# Editing a minibinder against the yippee-like protein At3g08990

The target was the yippee-like protein At3g08990.

Target sequence: MGRLFVIDLEGLVYSCKYCQTHFAVTNDIISKSFHCKHGRAYLFDNVVNVTVGEKEHRVMITGWHTVADIFCVSCGSLVGWKYEIAYDKSQKYKEGKFILERFKVLGPYGGGYDMNQNEPMTGSDDEE

Starting binder sequence: MEEEAREFLKSLSDEVFEAHIKEFLLYRKKYKTDKEAIDALFEEIEDQGDPPGSPEFLKMAIKIRKEQVLKKVNQ

The predicted pose of the binder on its target:
Amino acid sequence: MGRLFVIDLEGLVYSCKYCQTHFAVTNDIISKSFHCKHGRAYLFDNVVNVTVGEKEHRVMITGWHTVADIFCVSCGSLVGWKYEIAYDKSQKYKEGKFILERFKVLGPYGGGYDMNQNEPMTGSDDEE
Amino acid sequence: MEEEAREFLKSLSDEVFEAHIKEFLLYRKKYKTDKEAIDALFEEIEDQGDPPGSPEFLKMAIKIRKEQVLKKVNQ
Repeated sequence: MGRLFVIDLEGLVYSCKYCQTHFAVTNDIISKSFHCKHGRAYLFDNVVNVTVGEKEHRVMITGWHTVADIFCVSCGSLVGWKYEIAYDKSQKYKEGKFILERFKVLGPYGGGYDMNQNEPMTGSDDEE
Repeated sequence: MEEEAREFLKSLSDEVFEAHIKEFLLYRKKYKTDKEAIDALFEEIEDQGDPPGSPEFLKMAIKIRKEQVLKKVNQ
């Protein structure tokens, strides 16, 4: 069954590092100051062209959350997670929002994540 | 940075602190020492990373919270 349908986004787009499927636009960034195991992560208001995995409870530095991993619809790569529930009152702004792990995606104009931080490239963490 | 990390932790509810304590007590059952247990828990928390800020900020917040949890359970 030909079920693969992808949405093309326009403008300043974040896309899958491996297959370039579009995920999100810069205007939907809520915060660039998140962190994951592999480096920086960005919180987005909306993400497209992903599948949402099973819900899991995770204890984080900010307390308990129910999250689900998200995967590129085209290549299946794990690219981040969706916050389903944030149990701490101060963290409720995350509910329904998406994390994209920065090193898993290309930023606008194809820019990558540079772990060295000596390169001022797209997707650098400039909120500090 | 330490001052900012302390403020961040203070901005979280007591329920978050209680969650970290409860998880430590479960980890304590699986490890030989409190040091091994607290380090294992917070390595997992670091790997599930979610806090605002840099990796250095997260490590500082974790260091402080480890101290807080150990102090609480030894009261």

All structures and binding outcomes described here were computed, and none was measured in an experiment.

## 1. D47E and Q48L

The edits D47E and Q48L left the modelled interface essentially unchanged. In the binder's third helix, Glu47 rested against target Lys37 as aspartate had. Leu48 kept glutamine's contact with target Met60 but gave up its packing and hydrogen bond with target Arg58, at no evident net cost. The starting design remained the parent, the sequence on which further edits were made.

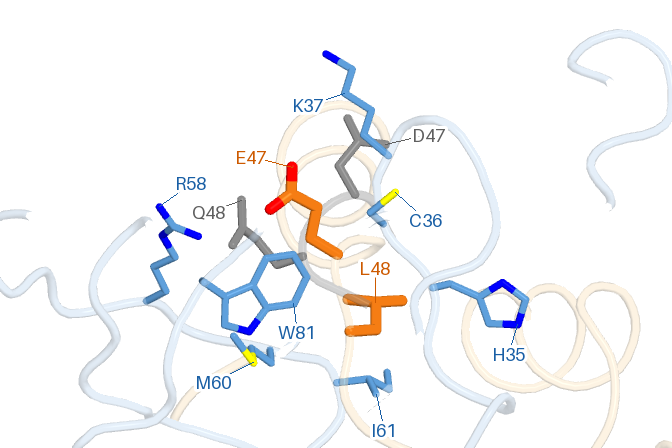
D47E and Q48L near target Lys37, Arg58 and Met60, with the old binder laid onto the new pose, old side chains in gray, new ones in orange and target residues in blue. Each close-up shows one of several predicted models, with close polar atoms joined by dashes; the text goes by what most predictions agree on, which may be fewer bonds.

## 2. P52G and L58M

With P52G and L58M, the modelled interface improved. In a binder loop, Pro52 had only grazed target Ser33, whereas Gly52 hydrogen-bonded to it through the backbone, perhaps because glycine is flexible and has the amide hydrogen that proline lacks. In the fourth helix, Met58 kept leucine's contact with target Ile61 and also reached target His35.

The binder shifted, bringing its Phe42 against target Ile61 and its Glu44 into a salt bridge with target Lys37. Either edit could have driven the gain, and this variant became the parent.

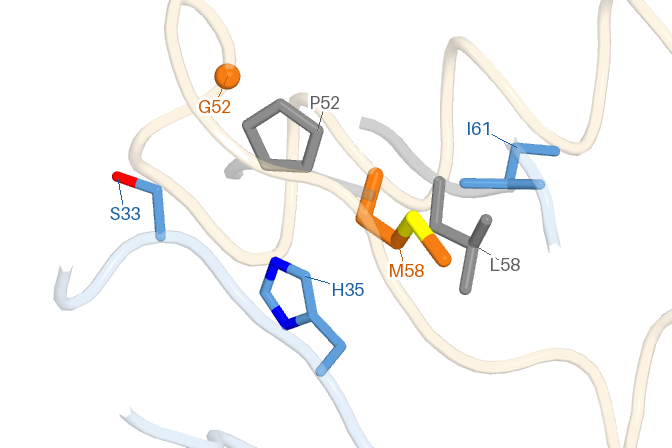
P52G and L58M with target Ser33, His35 and Ile61.

## 3. F8L, E44Q and I62F

The modelled interface deteriorated under F8L, E44Q and I62F. In the binder's first helix, the smaller Leu8 lost phenylalanine's contact with target Thr62, while neutral Gln44 reduced the salt bridge with target Lys37 to a hydrogen bond. Binder Phe62 lay more fully against target Ile61 than isoleucine had, apparently without making up for the losses.

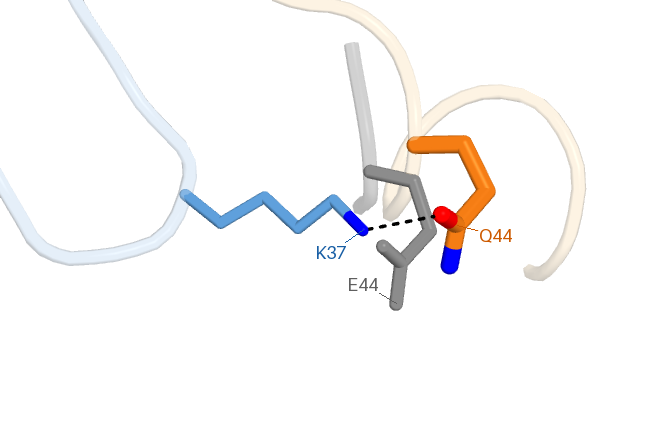
E44Q beside target Lys37.

## 4. F8D and E46R

Combining F8D with E46R made the modelled interface deteriorate. Binder Asp8 lost the contact with target Thr62. Binder Glu46 had formed a salt bridge with target Arg58, which a positive side chain could not preserve, and Arg46 instead lay along target His35, Cys36 and Lys37. Both the lost aromatic packing and the lost charge pair may have mattered.

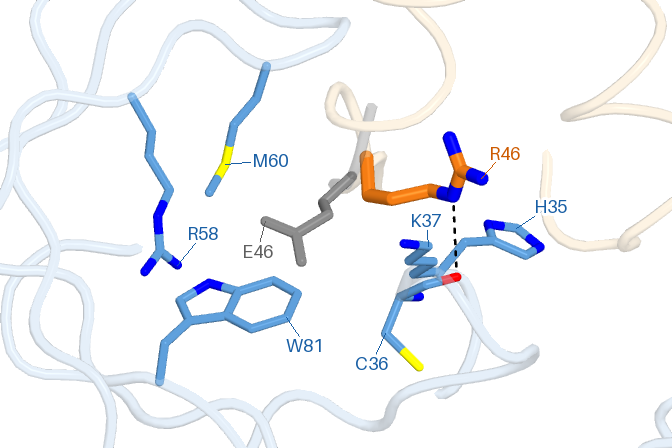
E46R among target His35, Cys36, Lys37, Arg58 and Trp81.

## 5. D47E and Q48N

After D47E and Q48N, the modelled interface deteriorated. The parent's Asp47 hydrogen-bonded to target Thr62 and Tyr83 and formed a salt bridge with target Lys94. In the variant's shifted pose, Glu47 merely brushed target Lys37. Binder Asn48 exchanged glutamine's contact with target His35 for packing against target Arg58 and a hydrogen bond to the target's Val59 backbone, which seemingly did not compensate.

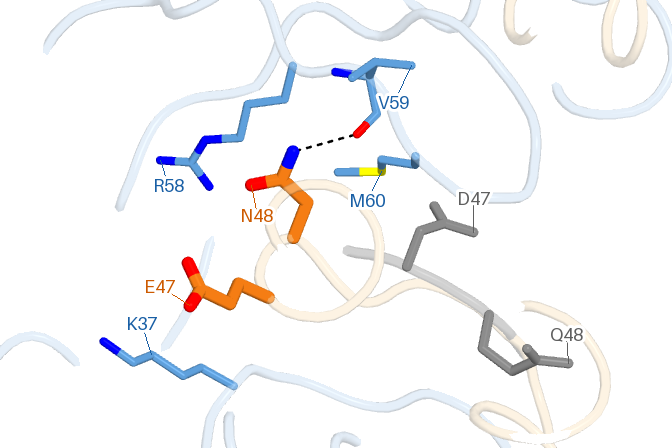
D47E and Q48N near target Lys37, Arg58 and Val59, with the old binder laid onto the new pose.

## 6. V16Y and S54H

This variant carried V16Y and S54H, and its modelled interface deteriorated sharply. No reliable placement of the binder emerged. The parent's Val16, in the second helix, had nestled against target Thr62, Gly63 and Asp88, while its loop residue Ser54 was peripheral. Tyrosine may have been too bulky for valine's place, although the histidine could also have contributed.

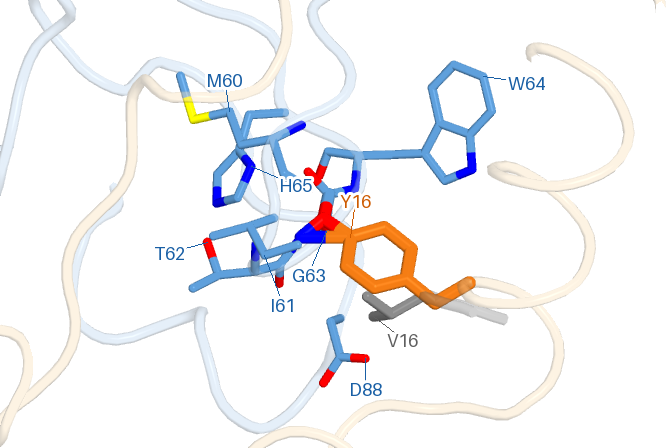
V16Y with target Thr62, Gly63 and Asp88.

## 7. L12R and F42I

A large deterioration of the modelled interface followed L12R and F42I. Binder Leu12 had leaned on target Thr62, but Arg12 only skimmed target Ser90 and Gln91. In the binder's third helix, Ile42 lost phenylalanine's contact with target Ile61. Removing nonpolar cover from these adjacent target residues probably hurt, even though binder Leu9 gained a contact there.

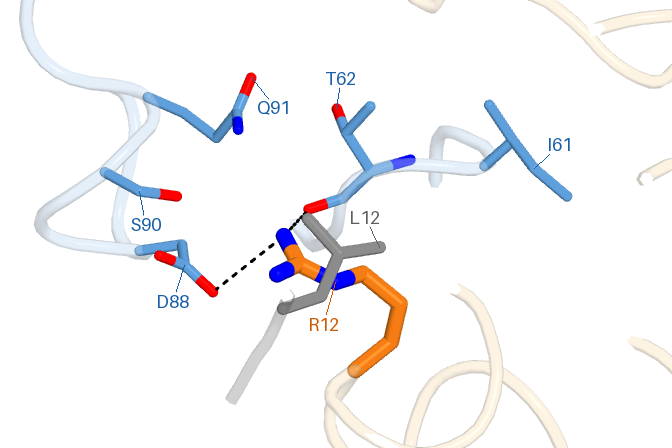
L12R near target Thr62, Ser90 and Gln91.

## 8. V16A and E43F

When V16A was paired with E43F, the modelled interface deteriorated. Binder Ala16 scarcely reached target Thr62 and Gly63 and no longer met target Asp88. Binder position 43 made no lasting target contact before or after, so the lost valine packing is the likelier explanation, though an indirect effect of Phe43 remains possible.

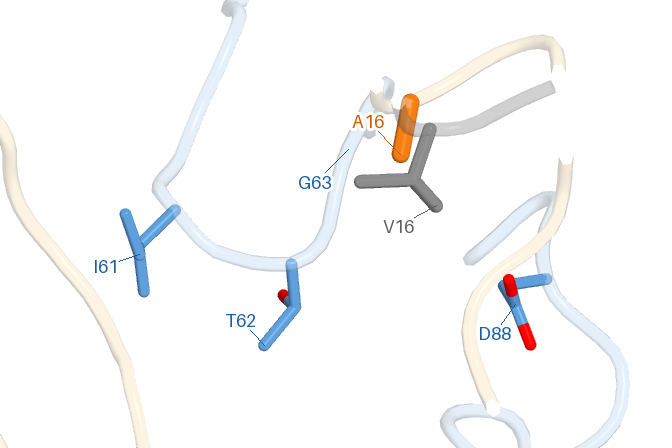
V16A facing target Thr62, Gly63 and Asp88.

## 9. A19M, D47K and Q48N

With A19M, D47K and Q48N, the modelled interface held about level. The pose shifted, and binder Lys47 lay against target Lys37, without aspartate's bonds to target Thr62, Tyr83 and Lys94. Binder Asn48 behaved as in variant 5. Where binder Ala19 had touched only target Trp64, Met19 also reached target Gly63, Tyr87 and Asp88, which may have offset the losses. Variant 2 remained the parent.

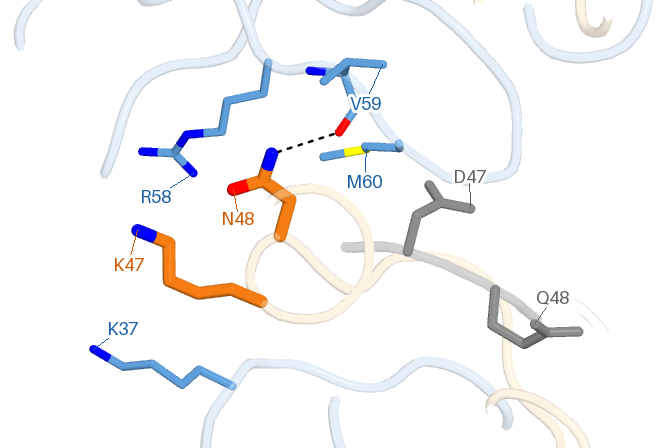
D47K and Q48N near target Lys37, Arg58 and Val59, with the old binder laid onto the new pose.

## 10. V16T and G52A

The pair V16T and G52A caused the modelled interface to deteriorate. Locally, little looked amiss: binder Thr16 still met target Thr62 and Gly63 and hydrogen-bonded to target Asp88, while binder Ala52 made a backbone hydrogen bond with target Ser33. The binder moved, however, and its Glu44 and Glu46 lost their salt bridges to target Lys37 and Arg58. That rearrangement may account for the result.

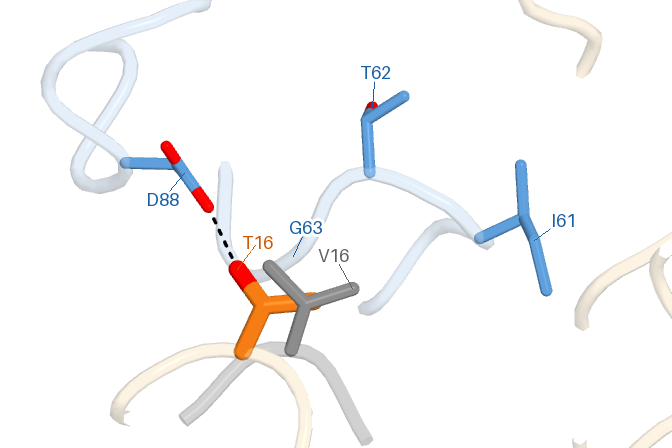
V16T beside target Thr62, Gly63 and Asp88.

## 11. S13D and S54R

The modelled interface deteriorated greatly with S13D and S54R. Binder Ser13, in a loop, had hydrogen-bonded to target Asp88. Asp13 instead placed a negative charge beside that carboxylate, a likely source of repulsion, and binder Val16 also lost touch with it. Binder Arg54 found no stable partner, where serine had lightly touched target His35 and Arg40.

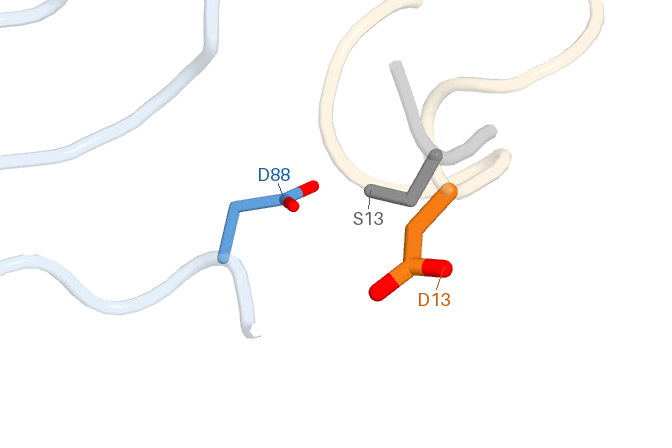
S13D next to target Asp88.

## 12. H20W, I45Y and P55T

Introducing H20W, I45Y and P55T made the modelled interface deteriorate severely, leaving no trustworthy pose. The parent's His20 had hydrogen-bonded to the backbone of target Met60, its Ile45 had covered target Met60 and Ile61, and its Pro55 had met target His35 and Arg40. Larger rings may have crowded the target's Met60 and Ile61, but no single edit could be blamed.

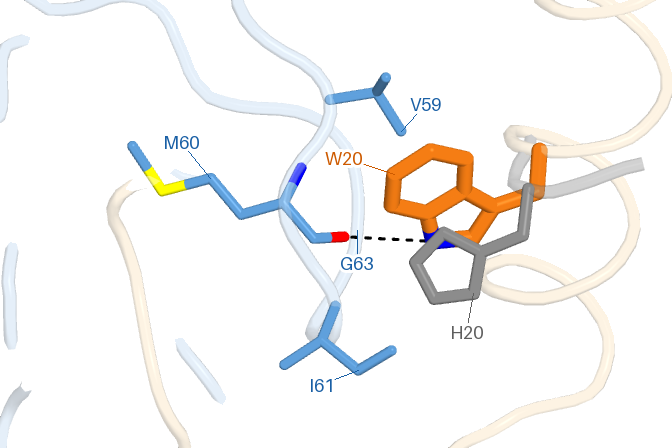
H20W with target Val59, Met60 and Ile61.

## 13. F8Y, S13A and D47G

Under F8Y, S13A and D47G, the modelled interface deteriorated markedly. Binder Tyr8 only grazed target Ile61 and Thr62, and binder Ala13 lacked the hydroxyl that had bonded to target Asp88. Binder Gly47 had no side chain to engage target Thr62, Tyr83 and Lys94. The pose shifted too, and the cost was plausibly shared among the edits.

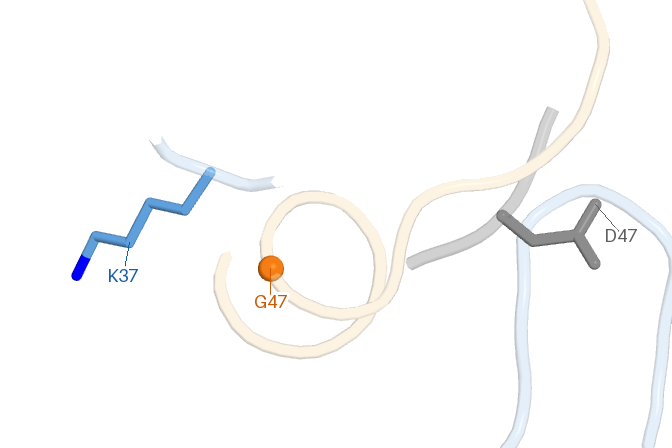
D47G near target Lys37, with the old binder laid onto the new pose.

## 14. H20L, E44W and E46W

The edits H20L, E44W and E46W brought a steep deterioration of the modelled interface. The binder's Leu20 side chain could not hydrogen-bond to the target's Met60 backbone. The tryptophans removed the salt bridges to target Lys37 and Arg58 and, in a shifted pose, settled on target Val59 and His35. Hydrophobic bulk appeared to be a poor substitute for these polar pairings.

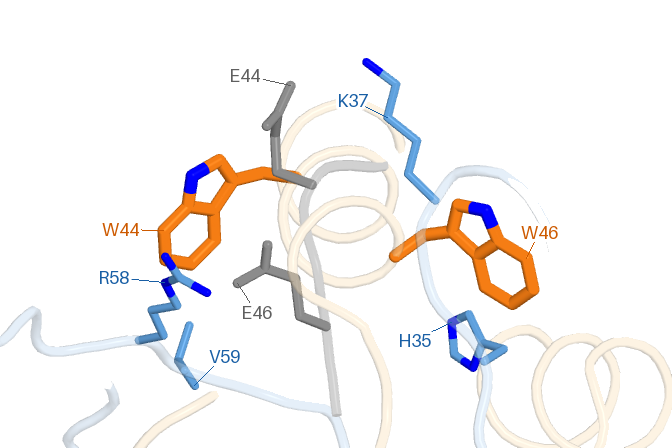
E44W and E46W among target His35, Lys37, Arg58 and Val59, with the old binder laid onto the new pose.

## 15. S13E, V16R and E46N

With S13E, V16R and E46N, the modelled interface deteriorated drastically. The binder could not be placed with confidence, so only the parent's contacts offered clues. Binder Glu13 may have repelled target Asp88, Arg16 may have overfilled valine's site, and neutral Asn46 could not have kept the salt bridge to target Arg58.

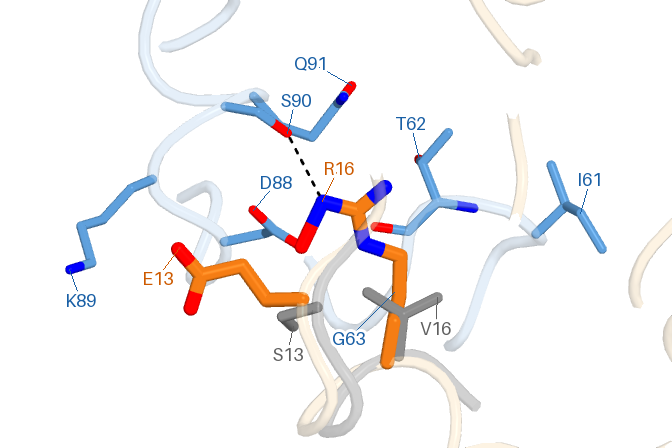
S13E and V16R with target Thr62, Gly63 and Asp88.

## 16. V16I, Q48N and P51S

This variant combined V16I, Q48N and P51S, and the modelled interface improved. Binder Ile16 kept valine's contacts with target Thr62, Gly63 and Asp88 using a slightly larger branched side chain. Binder Asn48 left target His35 to lie against target Arg58 and Met60 and hydrogen-bond to the target's Val59 backbone. Binder Ser51 met target Phe34, where proline had made no lasting contact.

The pose shifted, giving binder Asp50 a backbone hydrogen bond with target His35, while binder Phe8 and Leu12 left target Thr62. Since Q48N had brought no net gain in variants 5 and 9, the benefit may have depended on its companions. This variant became the parent.

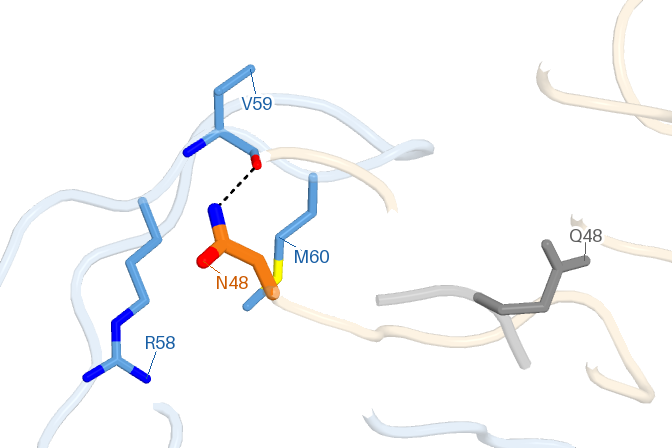
Q48N beside target Arg58, Val59 and Met60, with the old binder laid onto the new pose.

## 17. A19V, E46N and N48E

The modelled interface deteriorated sharply after A19V, E46N and N48E. Binder Val19 made fuller contact with target Trp64, and binder position 46 stayed marginal. Glu48, however, lost asparagine's packing and its bond to the target's Val59 backbone, perhaps because a carboxylate cannot donate a hydrogen bond as an amide can. Binder Asp50 also lost its backbone bonds to target His35.

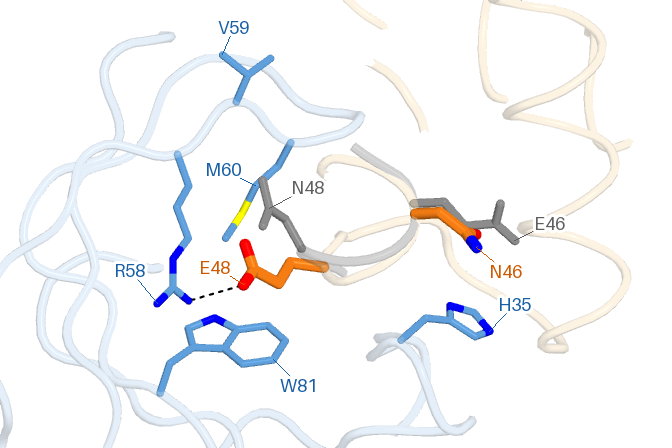
E46N and N48E near target His35, Arg58, Val59 and Met60.

## 18. G53Q and M58W

G53Q together with M58W made the modelled interface deteriorate greatly. Binder Gln53 lost glycine's backbone hydrogen bond with target Ser33, possibly because the loop needed a shape that glycine adopts more easily. Binder Trp58 still touched target Ile61 but, unlike the flexible methionine, missed target His35.

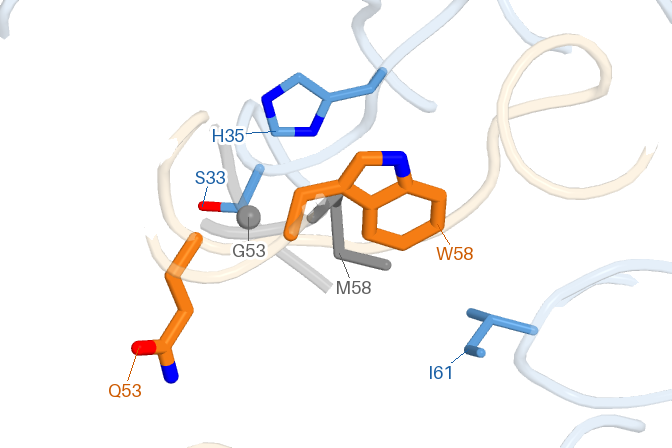
G53Q and M58W with target Ser33, His35 and Ile61.

## 19. H20F, E23R and I45L

Following H20F, E23R and I45L, the modelled interface deteriorated heavily. Binder Arg23 still rested on target Trp64, and binder Leu45 still covered target Val59, Met60 and Ile61. Binder Phe20 lay on that same stretch but could not make histidine's hydrogen bond to the target's Met60 backbone. That loss is a plausible cause, though the edits were not separated.

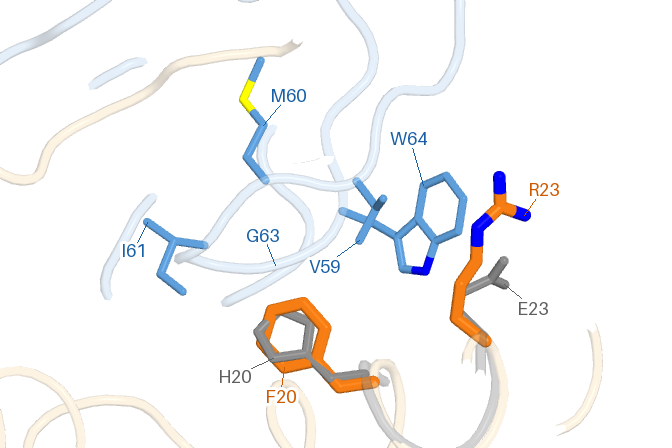
H20F and E23R near target Val59, Met60, Ile61 and Trp64.

## The final design and what this target wants

Variant 16 was the best design overall. It carried V16I, Q48N, P51S, P52G and L58M, and its confidently modelled interface was greatly improved over the start.

Final binder sequence: MEEEAREFLKSLSDEIFEAHIKEFLLYRKKYKTDKEAIDALFEEIEDNGDSGGSPEFMKMAIKIRKEQVLKKVNQ

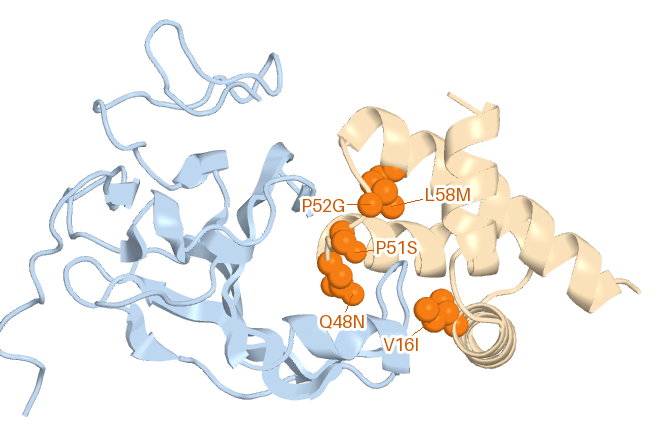
The whole final complex, with the target in pale blue, the binder in pale orange and side chains that differ from the start as orange spheres.

Because edits always came in groups, preferences at single positions are inferences. The predictions favor nonpolar cover over the target stretch from Val59 to Gly63, supplied by binder Phe8, Ile45, Met58 and a branched valine or isoleucine at position 16.

Around that patch, they favor well-matched polar groups: binder Ser13 for target Asp88, binder His20 for the target's Met60 backbone and, in the final pose, binder Asn48 for the target's Val59 backbone. Every parent also placed an aspartate against target Thr62, Tyr83 and Lys94, using Asp47 in variant 2 and Asp50 otherwise. Glycines at binder positions 52 and 53 appear to suit backbone pairing with target Ser33.

The predictions disfavor an acid at binder position 13, a tiny, polar or bulky residue at 16, and any tested replacement of His20. Variants that put large aromatic rings at binder positions 44, 45, 46 or 58 also fared poorly, as did those with glutamate at 48 or glutamine at 53.